# Side-chain preferences of an Fv against a DUF2007 domain

The site on this DUF2007 domain-containing protein, from an Armatimonadota bacterium, poses a mixed chemical problem. Aromatic and aliphatic side chains lie among charged groups and loop backbone, so a binder must cover nonpolar surface without stranding polar atoms. All structures and changes in binding described here are computed, and none has been checked by experiment.

Target sequence: MDMRWYILGERERQRIGQFVAVAAAYDDMTATLVRDHLLQNGIDAAFPPVFTLYWSKPTRIWVHADDEAEALRLLEELRARWVSN

Starting Fv: VH: DVQLQESGPSLVKPSQTLSLTCSVTGDSIKYESRSWIRKFPGNRLEYMGFVTGKRLKLYNPSLKSRISITRDTSKNQYYLDLNSVTTEDTATYYCANGPVEYWGQGTLVTVSA VL: DIVLTQSPATLSVTPGNSVSLSCRASQSVDDELHWYQQKSHESPRLLIKYVSQRASGIPSRFSGSGSGTDFTLSINSVETEDFGMYFCQQSDLFLATFGGGTKLEIK

Numbering is sequential along each chain. Binder residues carry VH or VL, and unprefixed residues belong to the target. Each trial applies its swaps to the reference, the best design so far.

## The CDR-H2 and CDR-H3 surfaces and their neighbors

Trial 1 combines VH K57F with VL L93N and is expected to enhance affinity. VH K57 only grazes F19, whereas the phenylalanine hydrogen-bonds to Q18 through backbone. VL position 93 loosens its contact with I16, and VH Y31 gains one with R35. The new bond needs no aromatic ring, so the contacts leave the gain partly unexplained. Both swaps enter the reference.

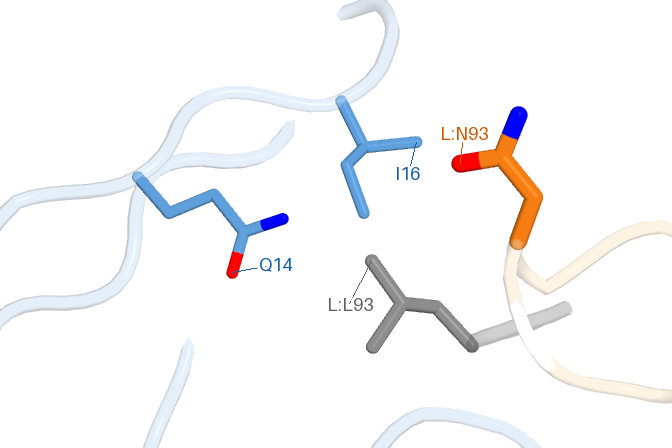
VL L93N near Q14 and I16, with the old side chain gray, the new one orange and target residues blue. These views use one predicted model apiece and draw its polar contacts as dashes; the discussion ignores those that don't recur across predictions.

Trial 2, VH P99T with VL E32R, comes out far behind in the prediction. VH P99 rests against V50 and F51 in the reference, where VL E32 has no stable contact. The variant cannot be placed with confidence, so neither the lost proline ring nor the reversed charge can be singled out.

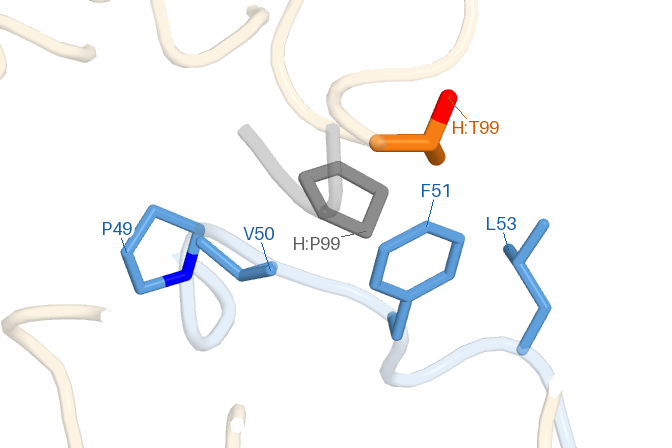
VH P99T with P49, V50, F51 and L53.

In trial 3, VH E32Q, VH F50R and VH G98F are computed to be strongly unfavorable, and no reliable pose emerges. Beforehand, VH E32 has no steady partner, VH F50 covers F19 and P49, and VH G98 skims P49. A charge on this nonpolar patch, or a ring replacing glycine, could plausibly disrupt it.

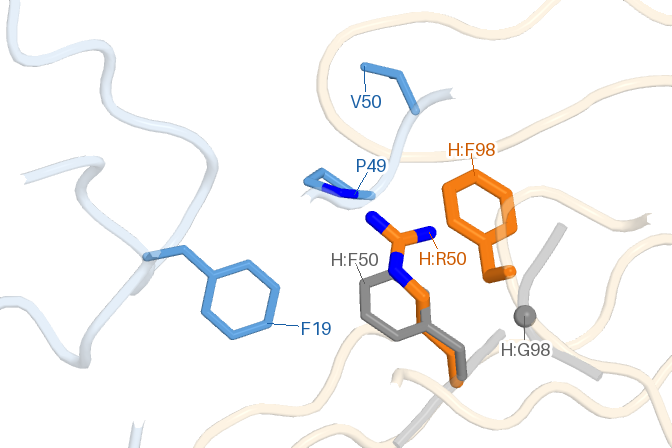
VH F50R and VH G98F with F19, P49 and V50.

Trial 4 introduces VH G53F and VH V100L, and the predicted effect is positive. The glycine scarcely reaches D44, but the phenylalanine lies against L39, D44 and A45. VH position 100 has no steady contact either way, which suggests that the ring helps by covering unused surface. VH L56 also trades A45 for V63, and VL Y50 hydrogen-bonds to the T52 backbone. Both swaps are kept.

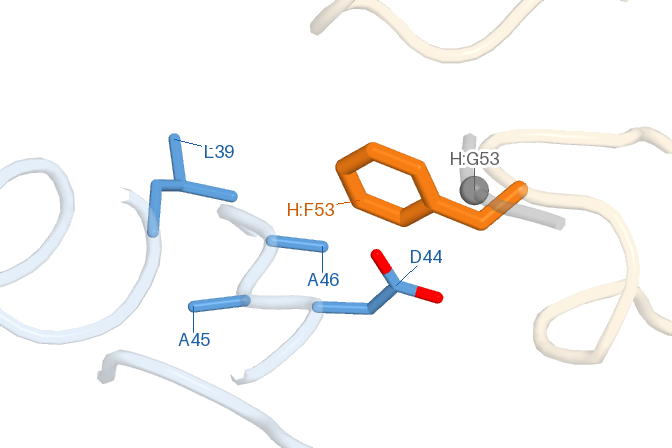
VH G53F with L39, D44, A45 and A46.

## The target loop from P48 to K57

Trial 5, with VH S33A, VH T52V and VL Y50W, comes out ahead in the prediction. Alanine keeps serine's contact with P49, and valine packs against F19 and A46, where threonine only brushes A46. Tryptophan retains the bond to the T52 backbone and spans F51, T52 and L53 in place of T52 and Y54. VH E32 also gains a salt bridge with R35. Better matching of nonpolar surfaces is a likely reason, and all three swaps are carried forward.

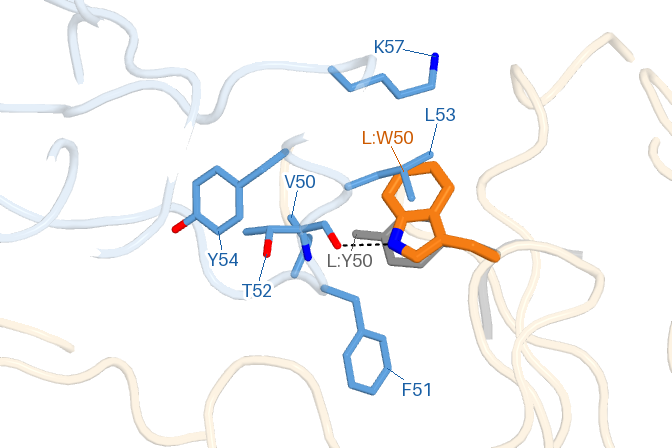
VL Y50W beside the target stretch from V50 to Y54, and K57.

Trial 6 pairs VH P99L with VL W50F and is predicted to be harmless, with no clear gain. Leucine keeps V50 and F51 and adds P49, which VH A33 releases. Phenylalanine preserves the tryptophan's packing but lacks its hydrogen bond, while VL E32 forms a salt bridge with K57. Gains and losses may cancel, and the reference stands.

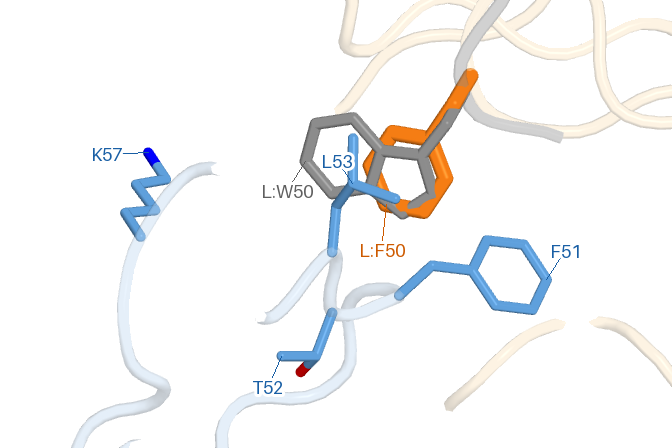
VL W50F with F51, T52, L53 and K57.

For trial 7, VH F50I with VL N93Y, the predicted effect is strongly negative. Tyrosine extends beyond I16 to W62 and hydrogen-bonds to Q14. However, isoleucine holds only P49, and both it and VH V52 lose F19. The salt bridge to R35 and the bond to the T52 backbone also disappear. New contacts around Q14 apparently cannot offset these losses.

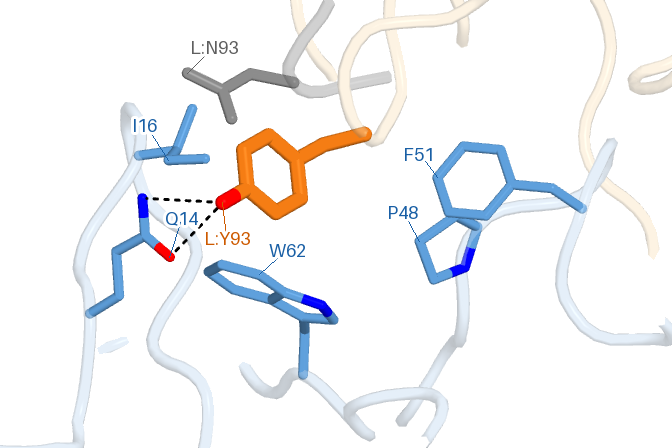
VL N93Y with Q14, I16 and W62, the old binder laid onto the new pose.

Trial 8 makes VH P99S and VH L100F, which are expected to reduce affinity. Serine keeps F51 but loses V50, and the phenylalanine, like the leucine before it, barely reaches the target. VH E101 leaves F51, and VL W50 shifts its backbone bond from T52 to L53. Since leucine was tolerated at VH 99 in trial 6, that position may need a nonpolar side chain more than proline itself.

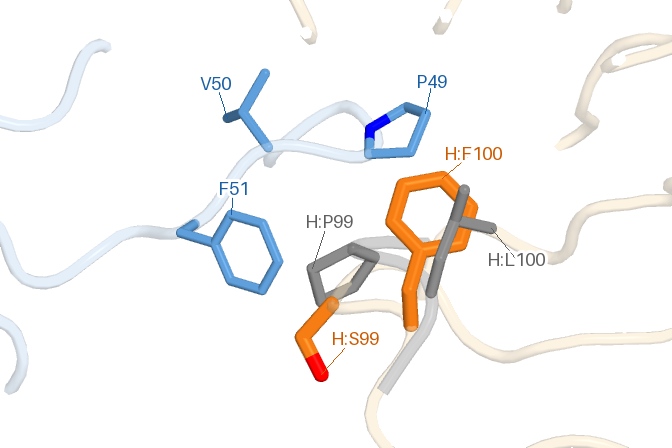
VH P99S and VH L100F with P49, V50 and F51.

## The patch around I16, F19 and W62

Trial 9, VH E101F with VL F94V, is predicted to be very harmful. VL F94 nestles among I16, F19, P48, P49 and W62, but valine reaches only I16. The new VH ring loses the glutamate's contact with F51, and VL L46 and VL K49 also leave F51. Two nonpolar regions are thus uncovered, which probably outweighs a new salt bridge from VL D92 to K57.

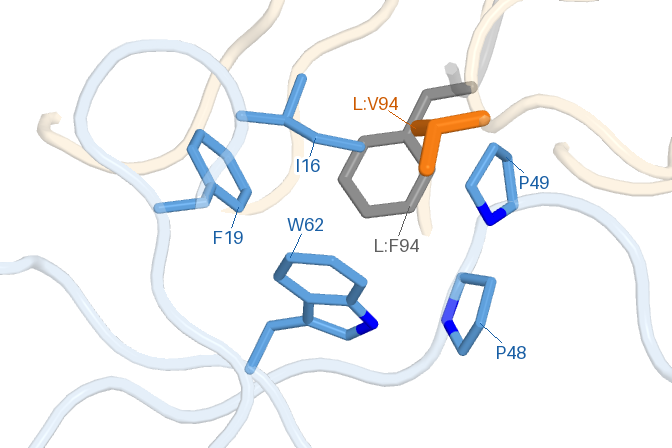
VL F94V with I16, F19, P48, P49 and W62.

In trial 10, VH L58I, VL S91N and VL F94Y come out behind in the prediction. Isoleucine firms up contact with I16 and adds F19, while asparagine settles more closely on V50 than serine does. Tyrosine keeps I16, P48 and W62 and hydrogen-bonds to Q14, but gives up F19 and P49. Its hydroxyl may draw the ring away from its nonpolar seat.

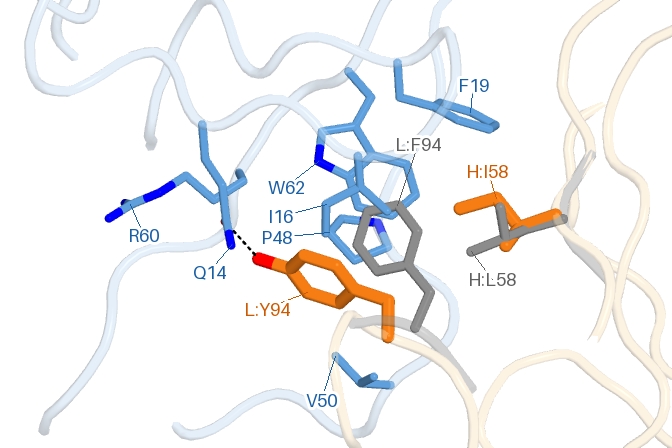
VL F94Y and VH L58I with Q14, I16, F19, P48 and W62.

Trial 11 applies VL W50G and VL F94S and is expected to reduce affinity sharply. Glycine abandons F51 through L53 and only grazes W55. Serine keeps faint contacts with I16, V50 and F51 in place of the ring's broad packing. The pose shifts, as might follow from removing two large aromatic supports together.

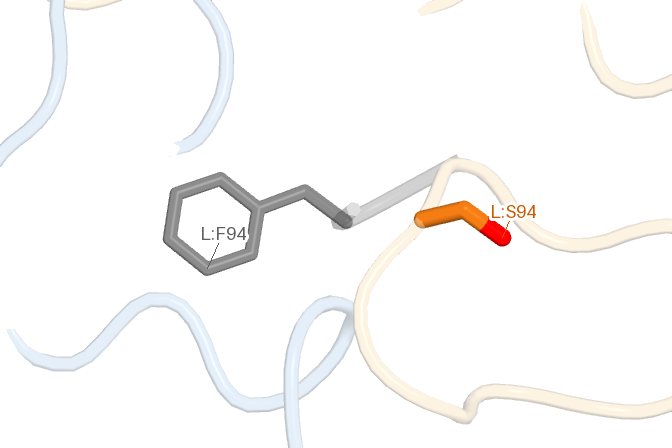
VL F94S, with the old binder laid onto the new pose and no target residue close enough to draw.

## From R35 to H64 and the adjoining loops

Trial 12, VH E32P with VH F53Y, is computed to be highly unfavorable. Proline forfeits the salt bridge with R35, and tyrosine keeps L39 but loses D44 and A45. VH R55 and VH L56 also lose packing on H64 and V63, respectively. Proline may distort CDR-H1, though the hydroxyl could contribute too.

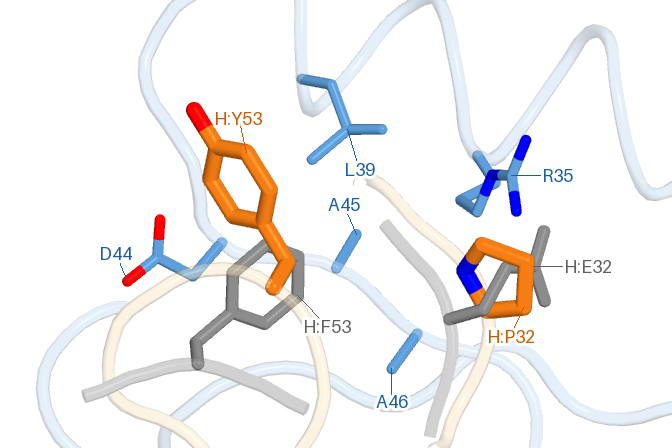
VH F53Y and VH E32P with R35, L39, D44 and A45.

Trial 13 carries VH F53L and VH L100N, and its predicted effect is negative. Leucine touches D44 but misses L39 and A45, while VH position 100 remains at the fringe of F51. A new salt bridge from VH R55 to D66 does not compensate. The smaller side chain seems unable to span the surface that the ring covers.

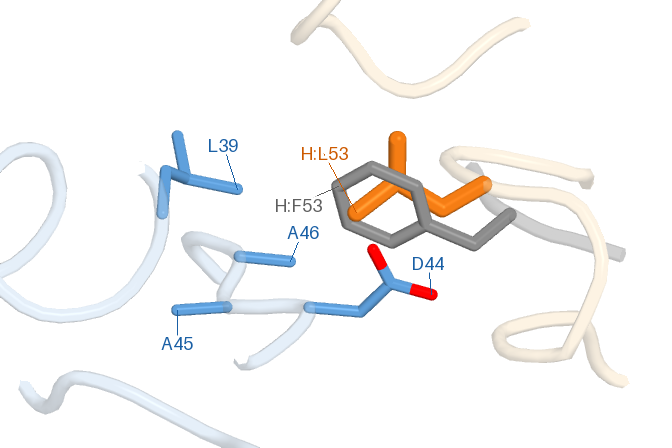
VH F53L with L39, D44, A45 and A46.

With VH A33S, VL W50Y and VL N93G, trial 14 is predicted to be harmful. Serine still meets P49, but glycine largely releases I16. Tyrosine packs on F51 and bonds to its backbone, leaving T52 and L53. VH P99 loses V50 and VH E101 loses F51, so thinner coverage of this loop is a plausible cause.

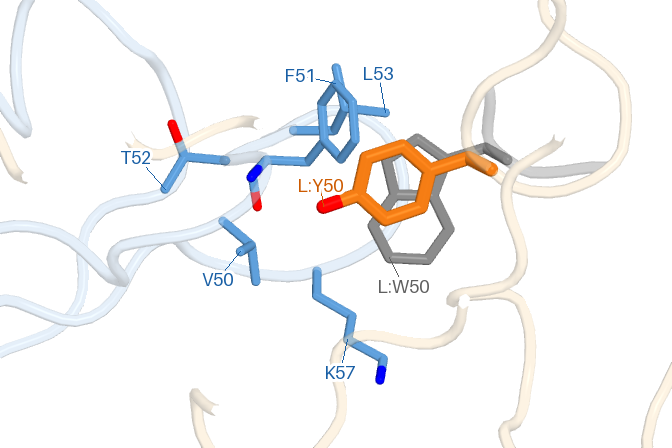
VL W50Y with V50, F51, T52 and L53.

Trial 15, VH L56K with VL S91P, falls far behind in the prediction and yields no trustworthy pose. In the reference, VH L56 sits among F19, D44, V63 and H64, and VL S91 just brushes V50. Lysine could bury a charge despite the nearby D44, and proline could strain CDR-L3.

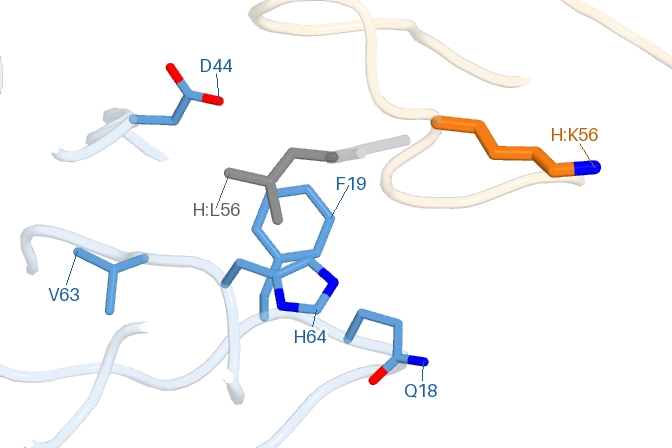
VH L56K with F19, D44, V63 and H64, the variant laid onto the earlier design's pose.

In trial 16, VH Y31N and VH F57M are expected to reduce affinity. VH Y31 packs on L39 and makes a backbone hydrogen bond with R35, whereas asparagine hardly touches either. VH position 57 merely grazes F19 before and after, so weaker contact with the helix is the more evident explanation.

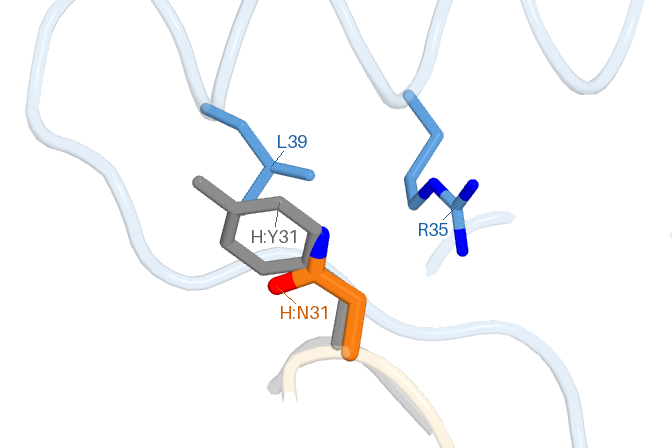
VH Y31N with R35 and L39.

Trial 17 joins VH L56V to VH G98L, with a strongly negative predicted effect. Valine keeps F19 and D44 but falls short of V63 and H64. Leucine presses on P49, which the glycine only skims, while VH A33 loses P49, VH V52 loses F19 and the salt bridge to R35 breaks. Underfilling one place and crowding another may both matter.

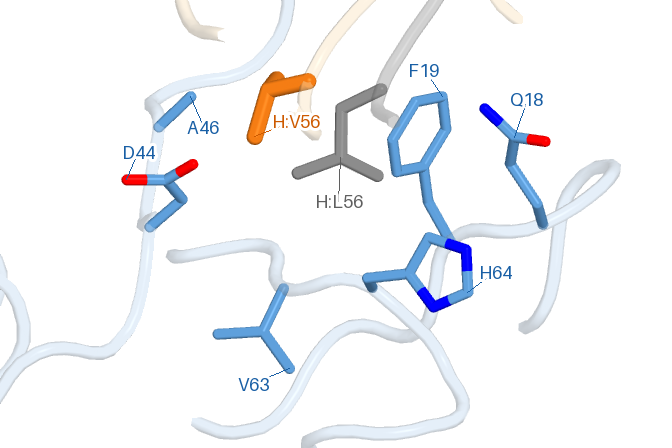
VH L56V with F19, D44, V63 and H64.

Trial 18, VH F53Y with VL W50Y, is computed to be unfavorable. Here the VH tyrosine keeps L39, D44 and A45, adds A46 and hydrogen-bonds to the A45 backbone. The VL tyrosine again engages F51 alone, as in trial 14. That narrowing may explain the result, although neither swap is tested by itself.

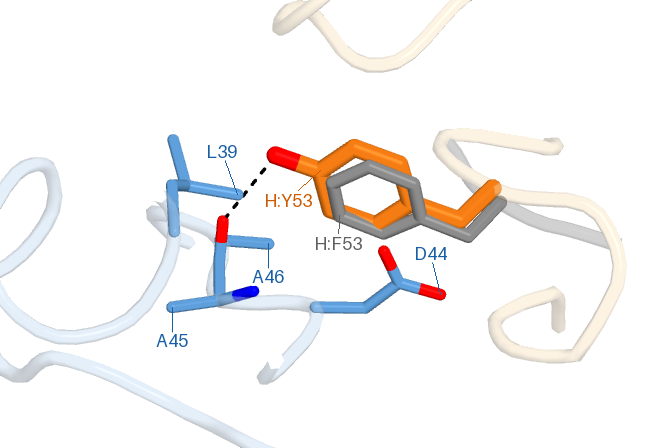
VH F53Y with L39, D44, A45 and A46.

## What the target wants from a binder

The best design is the one from trial 5, which comes out far ahead of the start in the prediction and has a confidently modelled interface. It carries VH S33A, T52V, G53F, K57F and V100L, plus VL Y50W and L93N.

Final Fv: VH: DVQLQESGPSLVKPSQTLSLTCSVTGDSIKYEARSWIRKFPGNRLEYMGFVVFKRLFLYNPSLKSRISITRDTSKNQYYLDLNSVTTEDTATYYCANGPLEYWGQGTLVTVSA VL: DIVLTQSPATLSVTPGNSVSLSCRASQSVDDELHWYQQKSHESPRLLIKWVSQRASGIPSRFSGSGSGTDFTLSINSVETEDFGMYFCQQSDNFLATFGGGTKLEIK

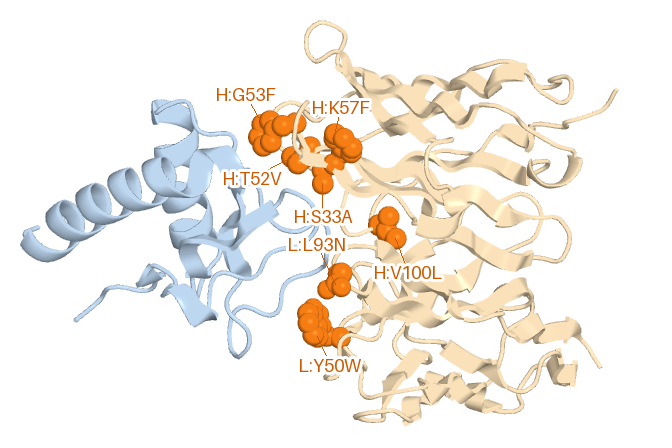
The final complex, with the target pale blue, the binder pale orange and side chains that differ from the start as orange spheres.

Because swaps always come in groups, preferences at single positions remain inferences. The predictions favor broad nonpolar coverage, with phenylalanine at VL 94 against I16, F19, P48, P49 and W62, at VH 50 against F19 and P49, and at VH 53 across L39, D44 and A45. VH L56 supplies the reach to V63 and H64, with VH V52 on F19 and A46. Around F51, they favor tryptophan at VL 50 and proline at VH 99, although phenylalanine and leucine, respectively, are tolerated together. VH Y31 covers L39, and salt bridges from VH E32 to R35 and VH R55 to D67 complete the interface.

The predictions argue against shrinking these packing residues, putting charge at VH 50 or VH 56, or adding bulk at VH G98. They also disfavor trading nonpolar coverage for extra hydrogen bonds or salt bridges, which repeatedly appear in designs expected to bind less well.